Q: The target here is an HPt domain-containing protein from Nonlabens, and the binder is a nanobody, a single antibody domain that usually grips with three loops, CDR1 to CDR3. What are the two starting sequences?
Target: MKKMTYDLSQIKNISDNDPDFIKMMVDTFVKEMPVDLERLAAAVVEEDRVNVHRFAHKMKPSLELFGLKSHEHAHNLEIWGKEDIQKDINEDFMILHQELENTLIELKRDF
Starting binder: QVQLQESGGGLVQPGGSLRLSCAASGTDIEYSYMGWYRQAPGKERELVASIITDGSTYYAESVEGRFTISRDNVKNTLYLQMNSLKPEDTAMYYCRDILRQSWGQGTQVTVSS

The predicted pose of the binder on its target:
């Protein structure tokens, strides 16, 4: 039995299980999320609250739609960037980075 | 808060054309997945067409070749050009921001002689 970091239940529902539309959404996720992740990484390193909020906010709906648990970590990063919270955000980012990289490998394999 | 307002529906004869518009606020449609869905009486809501971030489009088989989805990123407005309309196209048409999972209120399209 295959173990995956993603869950397509929501995508199947919104696409009426159309395989061409599902493939289109998967391909776009695989194309765009690495770019967003890189931009978020740079903002985290620089402690740039404005851009951490911006890129975490942008990524969160896609992470949630594809069923990634790390949408919760994207939310934490988003809130840190928006509010004056004093905490080390590197753990949230590293968890998000690791899960998303695994998801990208799995999606390229499976689609 | 995402707000989507559809317009352009109406009564049209078979073979006619309509252009639906969906004005969006609270979201940037250029960076989202946008779609048109429809719901005929007694049926479930179904996907009609979508346009995603890189401009790629999808059409349901029943409308391909007759309907065209497009967007104006400056006006933040989604469009559906519907040509060669048939009675089976009669439905409430909804604009959707797929990533934000937000719906418009709908606009009625009725194709009847």
């Amino acid at each position: 039995m295959k173990k995956m970091t993603y869950d397509l239940s929501q995508i199947k529902n919104i696409s009426d299980n159309d395989p061409d539309f599902i493939k289109m959404m998967v391909d776009t996720f695989v194309k765009e999320m690495p770019v967003d992740l890189e931009r978020l990484a740079a903002a985290v390193v620089e402690e740039d609250r404005v851009n951490v909020h911006r890129f975490a906010h942008k990524m969160k709906p896609s992470l949630e739609l594809f069923g990634l648990k790390s949408h919760e970590h994207a939310h934490n990063l988003e809130i840190w960037g928006k509010e004056d919270i004093q905490k080390d955000i590197n753990e949230d980012f590293m968890i998000l980075h690791q899960e998303l990289e695994n998801t990208l490998i799995e999606l390229k394999r499976d689609f | 808060q995402v707000q989507l307002q559809e317009s352009g529906g109406g009564l049209v004869q078979p073979g006619g054309s309509l252009r639906l518009s969906c004005a969006a606020s609270g979201t940037d449609i250029e960076y989202s997945y946008m779609g048109w869905y429809r719901q005929a009486p007694g049926k479930e809501r179904e996907l009609v067409a979508s346009i995603i971030t890189d401009g790629s489009t999808y059409y349901a088989e029943s409308v391909e070749g007759r309907f065209t989805i497009s967007r104006d990123n400056v006006k933040n407005t989604l469009y559906l050009q519907m040509n060669s309309l048939k009675p089976e196209d009669t439905a409430m048409y909804y604009c959707r921001d797929i990533l934000r999972q937000s719906w418009g209120q709908g606009t009625q399209v009725t194709v009847s002689s």
Residues are numbered sequentially along each chain. How does this starting design sit on the target?

A: The model gives it no position that can be trusted, so none of its residues can be assigned a partner on the target. Everything said here about structure or binding comes from a structure prediction model, and no assay has measured any of it. The starting design is the first template, and a change is carried forward only if its candidate is predicted to bind better than the template of the moment.

Q: Begin with Tyr58 in CDR2, a large aromatic residue with no reliable contact in the template. How would predicted binding shift if the binder took on Tyr58Lys?

A: It would probably weaken, so Tyr58 stays. Lys58 has no dependable placement either, so contacts cannot explain the result. One possible reason is the loss of the aromatic ring, which a flexible, positively charged chain does not replace.

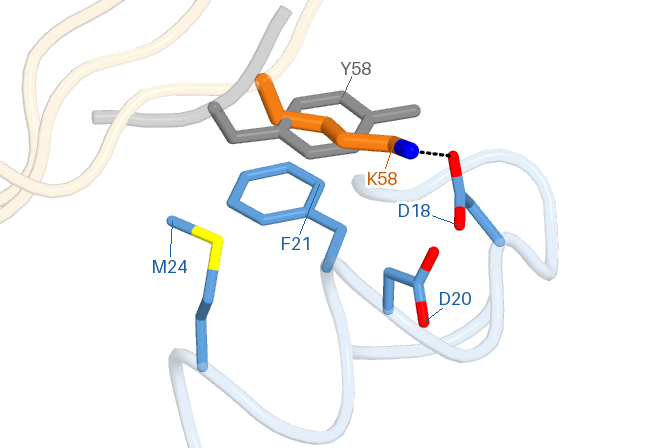
Close-up of Tyr58Lys, with the old side chain in gray, the new one in orange and target residues Asp18, Asp20, Phe21 and Met24 in blue. Only one of the repeated predictions is pictured each time, with dashes for its possible hydrogen bonds; the text counts only contacts that most of the models share.

Q: Ser56, also in CDR2, is small and polar, and its partner is equally unknown. In which direction does Ser56Leu shift predicted affinity?

A: Downward; affinity likely drops, and the template keeps Ser56. Leu56 brings no trustworthy contact to examine. Perhaps a bulkier, greasy side chain is unwelcome here, but the model shows no clash or lost partner to confirm it.

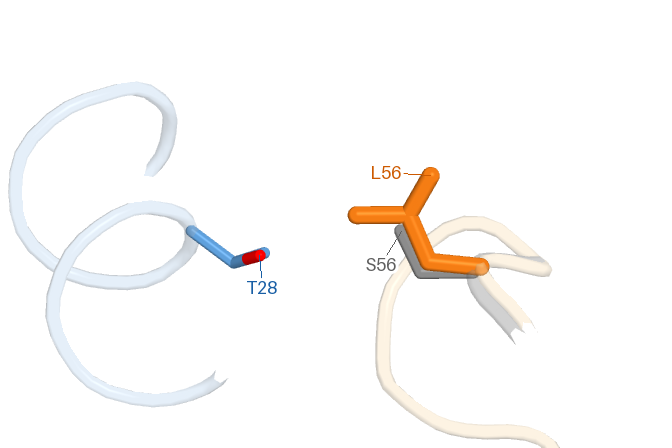
Close-up of Ser56Leu, with the old binder laid onto the new pose and the target's Thr28 drawn.

Q: Asp54 sits nearby in CDR2 and carries a negative charge, though nothing reliable shows what it faces. Is Asp54His bad news for predicted binding?

A: Yes, it's bad news: the candidate is expected to bind less well, and Asp54 remains. No contact can be read with confidence before or after. Histidine gives up the aspartate's negative charge, which may be what costs it.

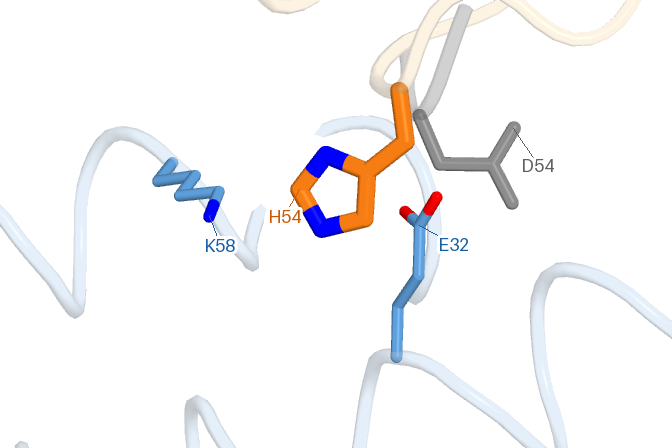
Close-up of Asp54His, with the old binder laid onto the new pose and the target's Glu32 and Lys58 drawn.

Q: Return to Ser56, still without a known partner. Would the Ser56Met candidate be predicted to bind less well than the template?

A: Yes, less well, so serine stays. Met56 has no reliable position, and the contacts are silent on the cause. Methionine is more flexible than leucine but similarly large and hydrophobic, so both results fit the idea that this position prefers something small or polar.

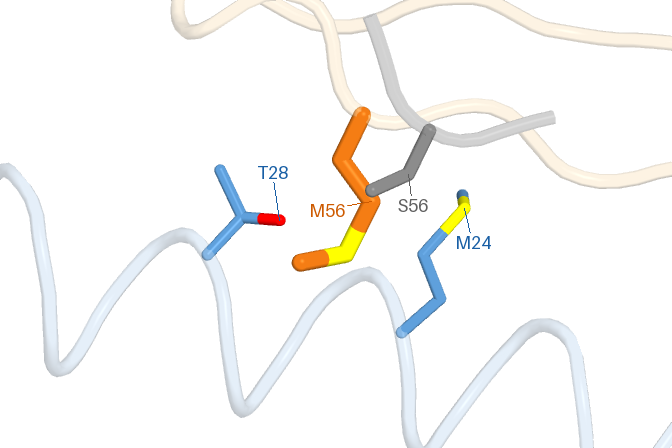
Close-up of Ser56Met, with the target's Met24 and Thr28 drawn.

Q: Tyr58 can also be swapped for something small and uncharged. The template still shows no dependable contact for it. How would predicted binding shift with Tyr58Val?

A: It would probably weaken, and Tyr58 is kept. There is still no pose to interpret. Since valine is neutral, an added charge cannot be the whole story at this position; what valine and lysine share is the missing aromatic ring.

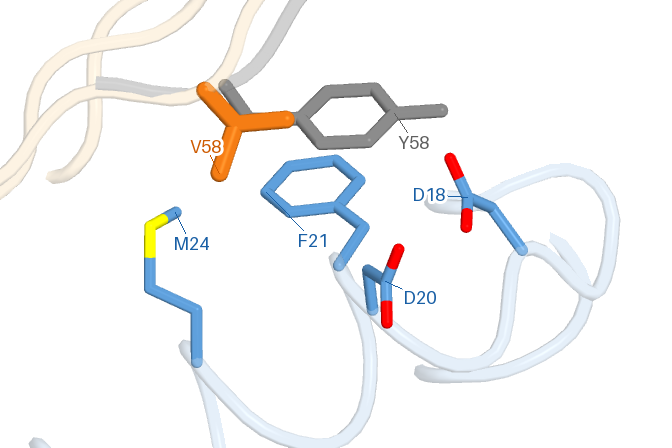
Close-up of Tyr58Val, with the target's Asp18, Asp20, Phe21 and Met24 drawn.

Q: Arginine is long and positively charged, but its flat end group can stack in ways lysine cannot. With Tyr58's own contacts still unknown, which way does Tyr58Arg move predicted affinity?

A: Downward; affinity likely drops, and the template is unchanged. Arg58 has no trustworthy placement. Length and a flat end group do not seem to stand in for tyrosine's ring, though that remains an inference.

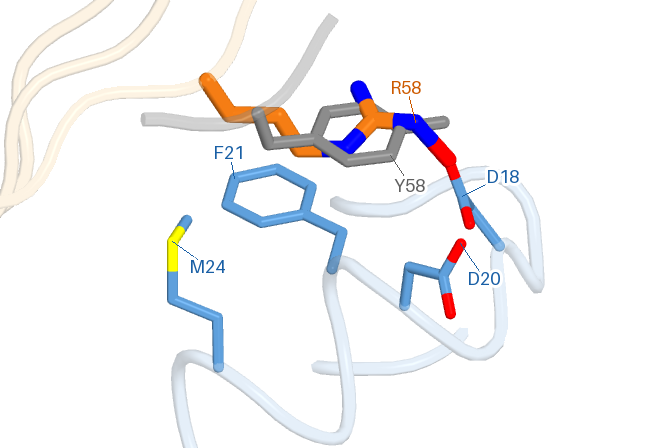
Close-up of Tyr58Arg, with the target's Asp18, Asp20, Phe21 and Met24 drawn.

Q: Tyr33 is in CDR1, and its partner is not known either. Is Tyr33Glu, which trades an aromatic ring for a negative charge, bad news for predicted binding?

A: Yes, it's bad news; the candidate is expected to bind less well, and Tyr33 stays. Neither version can be placed with confidence. The lost ring and the added charge are both plausible causes, and this one change cannot separate them.

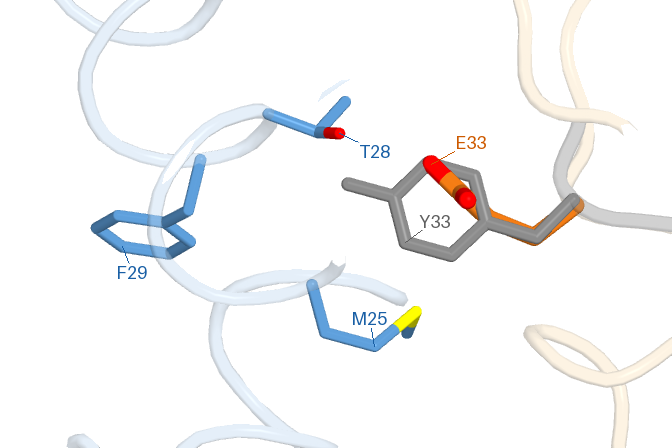
Close-up of Tyr33Glu, with the target's Met25, Thr28 and Phe29 drawn.

Q: Thr53 in CDR2 is compact and has a hydroxyl group, but no reliable contact. Would the Thr53Trp candidate be predicted to bind less well than the template?

A: Yes, less well, so threonine is retained. Trp53 gains no dependable contact. Tryptophan is far larger and lacks the hydroxyl, so either difference could matter.

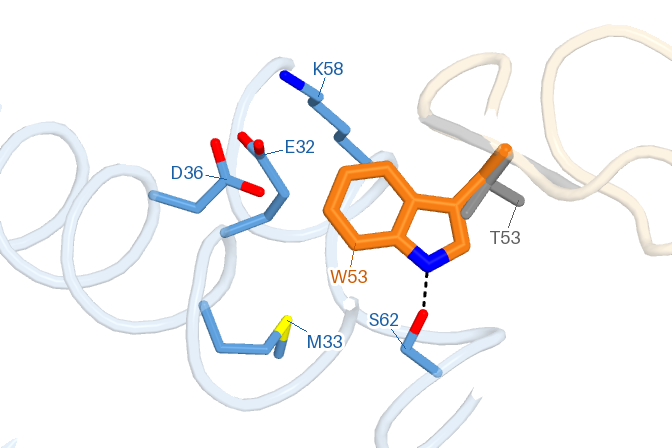
Close-up of Thr53Trp, with the old binder laid onto the new pose and the target's Glu32, Met33, Asp36, Lys58 and Ser62 drawn.

Q: Now CDR3, where Arg100 is long, positively charged and without a known partner. How would predicted binding shift with Arg100Tyr?

A: It would probably strengthen, and Tyr100 joins the template. The model now settles on a pose it can support, in which Tyr100 packs against the target's Pro61. An aromatic ring is a natural neighbor for proline, which likely helps.

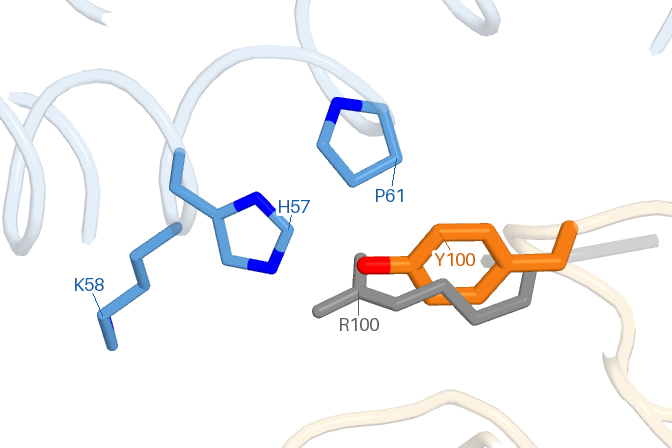
Close-up of Arg100Tyr, with the target's His57, Lys58 and Pro61 drawn.

Q: With that pose, Asp54 has a visible partner: it forms a salt bridge, a pairing of opposite charges, with the target's Lys31. In which direction does Asp54Ser shift predicted affinity?

A: Downward, and by a large margin; affinity likely falls far, so Asp54 stays. The model no longer finds a reliable pose. Serine is polar but uncharged, so it cannot pair with Lys31 as aspartate does, and that loss is the likeliest reason.

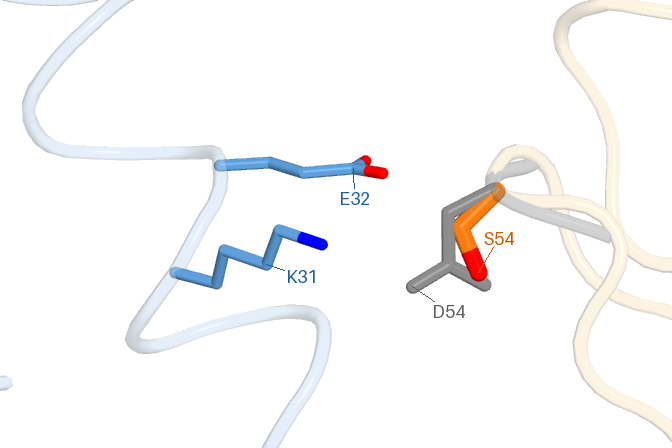
Close-up of Asp54Ser, with the variant laid onto the earlier design's pose and the target's Lys31 and Glu32 drawn.

Q: Next door, Thr53 now makes a hydrogen bond to the target's Glu32. Is Thr53His bad news for predicted binding?

A: Yes, it's very bad news: the candidate is expected to bind far less well, and threonine remains. The trusted pose disappears, and the bond to Glu32 can no longer be counted on. Like tryptophan, histidine is bulkier than threonine and has no hydroxyl, which may be why neither suits this position.

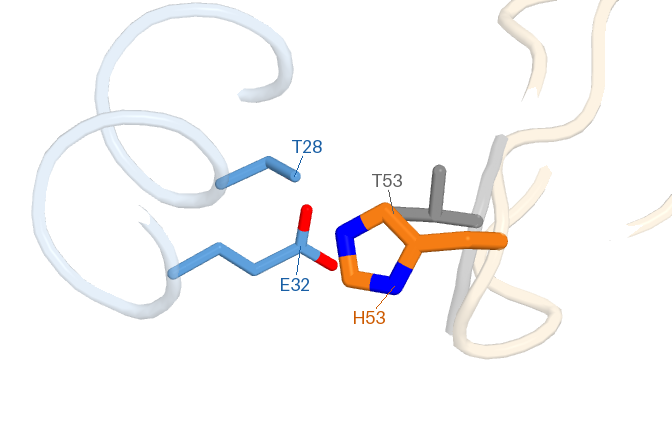
Close-up of Thr53His, with the variant laid onto the earlier design's pose and the target's Thr28 and Glu32 drawn.

Q: Thr57, near the end of CDR2, only grazes the target's Met24. Would the Thr57Ile candidate be predicted to bind less well than the template?

A: No, it would bind better, and Ile57 is carried forward. Yet the contact hardly changes: Ile57 also just brushes Met24. A more hydrophobic side chain may suit a methionine neighbor, but the contacts do not really account for the gain.

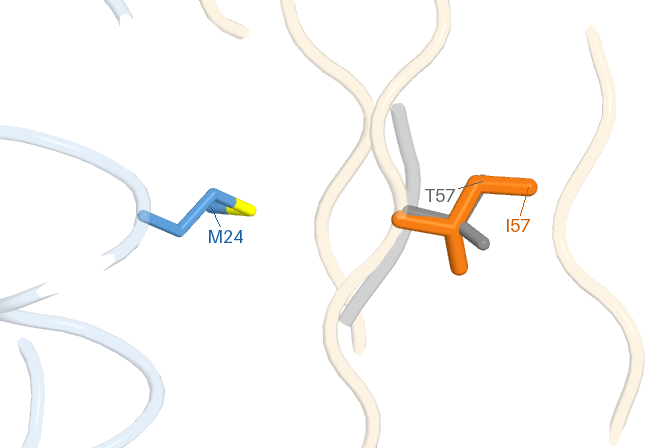
Close-up of Thr57Ile, with the target's Met24 drawn.

Q: Ser50 sits at the start of CDR2, in slight contact with the target's Phe21 and Met24. How would predicted binding shift with Ser50Arg?

A: It would probably weaken greatly, so Ser50 stays. No dependable pose survives. A long, charged side chain is probably a poor fit beside two hydrophobic residues where a small one sat.

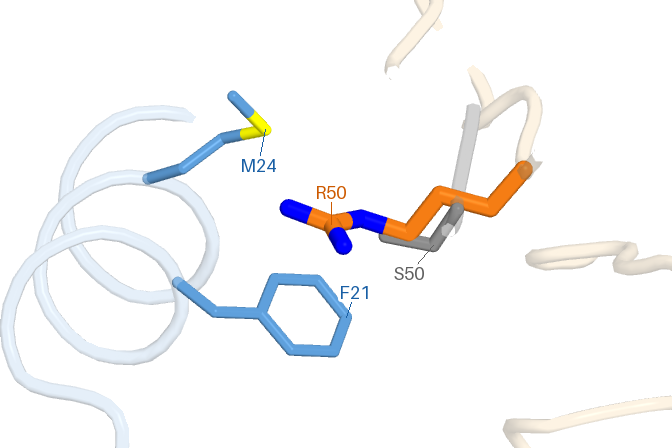
Close-up of Ser50Arg, with the target's Phe21 and Met24 drawn.

Q: Asp54 still pairs with the target's Lys31, but its negative charge also lies close to that of the target's Glu32, which should repel it. Which way does Asp54Gly move predicted affinity?

A: Downward, and steeply; affinity likely drops far, and aspartate is kept. The reliable pose is lost again. Glycine removes the repulsion but also the attraction to Lys31, so the attraction appears to be worth more.

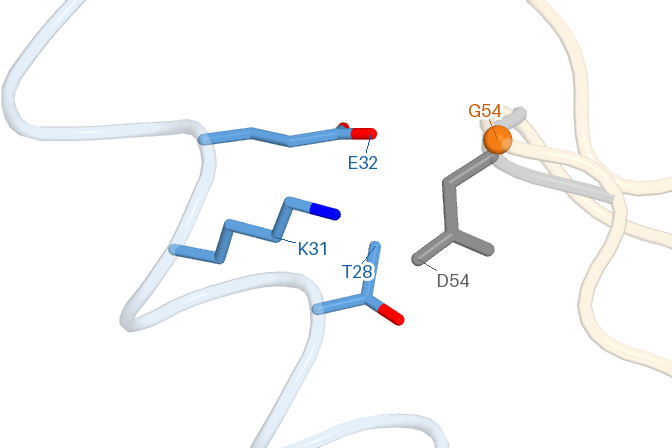
Close-up of Asp54Gly, with the variant laid onto the earlier design's pose and the target's Thr28, Lys31 and Glu32 drawn.

Q: Tyr100, brought in earlier, packs against the target's Pro61. Is Tyr100Thr bad news for predicted binding?

A: Yes, it's bad news; the candidate is expected to bind less well, so Tyr100 stays. Thr100 holds no steady contact, and the binder's neighboring Leu99 also loses its packing on Pro61. Tyr33 gains contact with the target's Thr28, which does not make up the difference. Threonine is probably too small to cover the proline as the ring does.

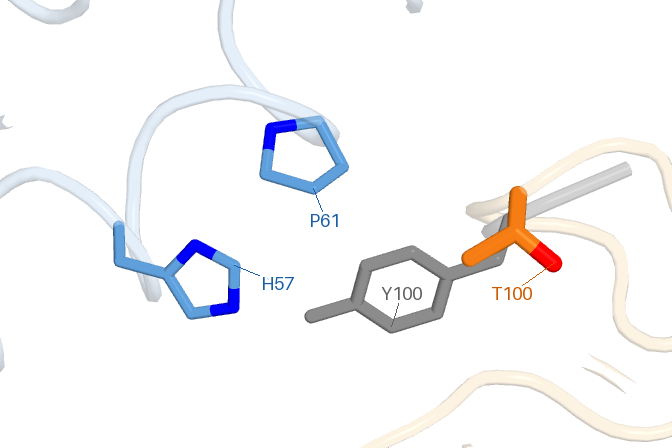
Close-up of Tyr100Thr, with the target's His57 and Pro61 drawn.

Q: Ile52 in CDR2 packs against the target's Met24 and Thr28. Leucine has the same size but a different branching. Would the Ile52Leu candidate be predicted to bind less well than the template?

A: No, it would bind better, and Leu52 enters the template. Leu52 packs against the target's Phe21, Met24 and Met25, while Tyr33 takes up contact with Thr28. The likely benefit is that leucine's shape reaches more of the hydrophobic surface.

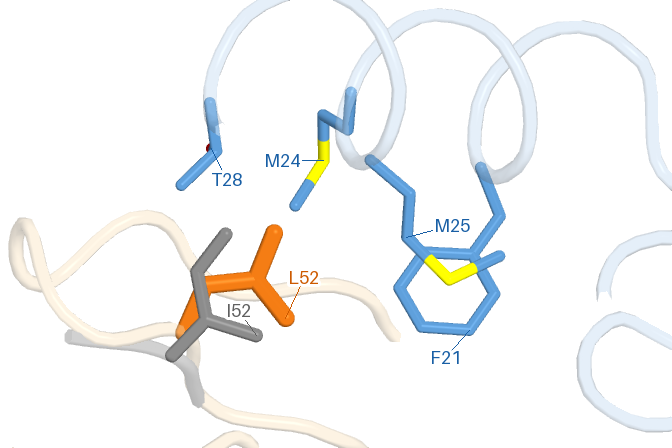
Close-up of Ile52Leu, with the target's Phe21, Met24, Met25 and Thr28 drawn.

Q: Thr53 still hydrogen-bonds to the target's Glu32. How would predicted binding shift with Thr53Ser, which keeps the hydroxyl but drops a methyl group?

A: It would probably strengthen, and Ser53 is carried forward. The bond to Glu32 remains. Beside it, Asp54 gains a hydrogen bond to and packing against the target's Thr28, and its backbone bonds to Glu32. The smaller serine may let the loop settle closer.

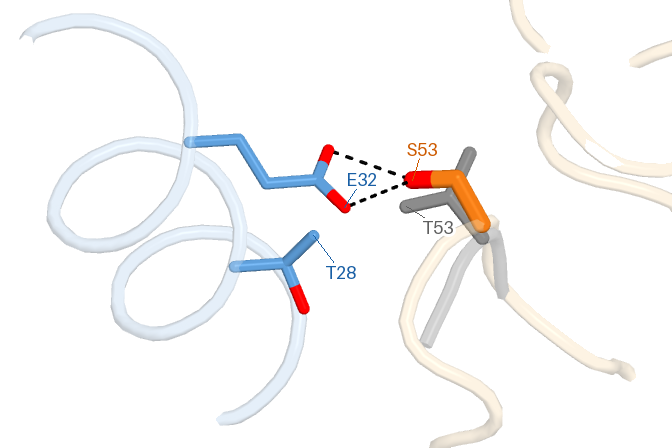
Close-up of Thr53Ser, with the target's Thr28 and Glu32 drawn.

Q: Asp54 now hydrogen-bonds to the target's Thr28, packs on Thr28 and Lys31, and bonds to Glu32 through its backbone, with its charge still near Glu32's. In which direction does Asp54Tyr shift predicted affinity?

A: Downward, by a large margin; affinity likely falls far, and Asp54 stays. Tyr54 packs on Lys31 and Glu32, but the hydrogen bonds to Thr28 and Glu32 are gone. Elsewhere, Ser50 gains packing on the target's Phe21 and Leu47 loses its packing on Ser15. Added bulk evidently does not replace a small, negatively charged side chain here.

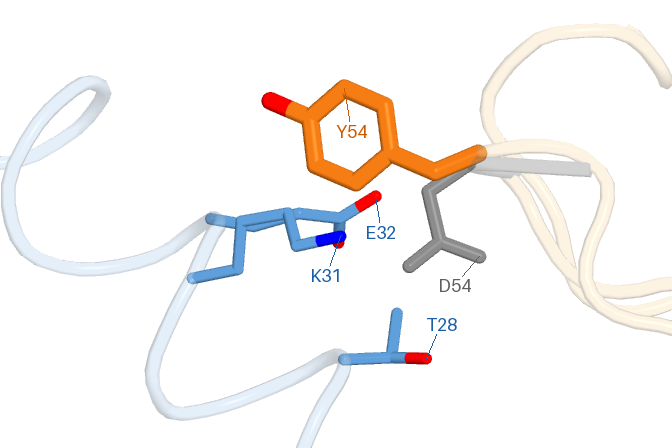
Close-up of Asp54Tyr, with the target's Thr28, Lys31 and Glu32 drawn.

Q: Which design stands as the overall best, and how does it compare with the start?

A: It is the template carrying Arg100Tyr, Thr57Ile, Ile52Leu and Thr53Ser, predicted to bind far better than the starting design and now placed with confidence.
Best design: QVQLQESGGGLVQPGGSLRLSCAASGTDIEYSYMGWYRQAPGKERELVASILSDGSIYYAESVEGRFTISRDNVKNTLYLQMNSLKPEDTAMYYCRDILYQSWGQGTQVTVSS

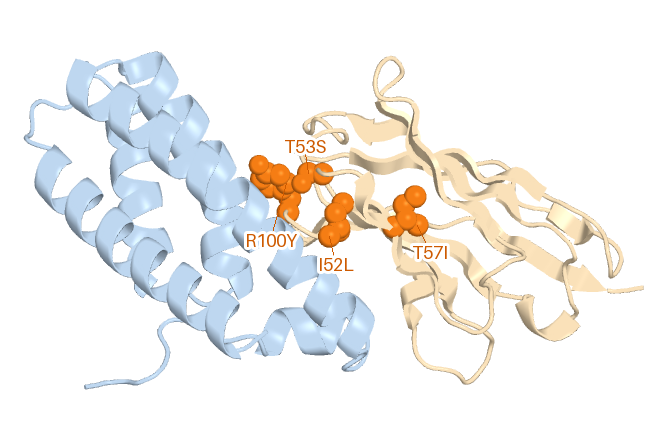
The whole complex, with the target in pale blue, the binder in pale orange and the side chains that differ from the start as orange spheres.

Q: What, then, does this target want from a binder?

A: The predictions favor a CDR2 that joins hydrophobic packing to well-placed polar groups. Leu52 covers the target's Met24, Met25 and Thr28, and position 52 favors leucine over isoleucine. Tyr58 packs on Asp18, Phe21 and Met24 and hydrogen-bonds to Asp18; lysine, arginine and valine are all predicted to be worse there, so an aromatic residue is the safer choice.

Position 53 favors a small hydroxyl residue that can bond to Glu32, with serine ahead of threonine and both tryptophan and histidine behind. Position 54 favors aspartate, beside Lys31 and Thr28: histidine, serine, glycine and tyrosine all lose ground, despite the nearby charge of Glu32. Small serines look best at 50 and 56, where arginine and larger hydrophobic residues, respectively, do worse, though the cause at 56 is unclear. Isoleucine at 57 is favored without a clear explanation from its contacts.

In CDR3, Tyr100 suits Pro61 better than arginine or threonine does. Leu99 packs on Pro61 and Ser62, Ile98 packs on Ile14, and Gln101 hydrogen-bonds to Gln10. In CDR1, Tyr33 packs on Met25 and Thr28, and glutamate is disfavored. The framework helps too: Leu47 packs on Ser15 and Phe21, and Tyr37 hydrogen-bonds to the backbone of Ile14. No alternatives are tried at 37, 47, 98, 99 or 101, so their contacts suggest a role but not a preference.

The changes to avoid, on these predictions, are those that remove the negative charge at 54, the ring at 58 or 100, or the compactness of 50 and 53.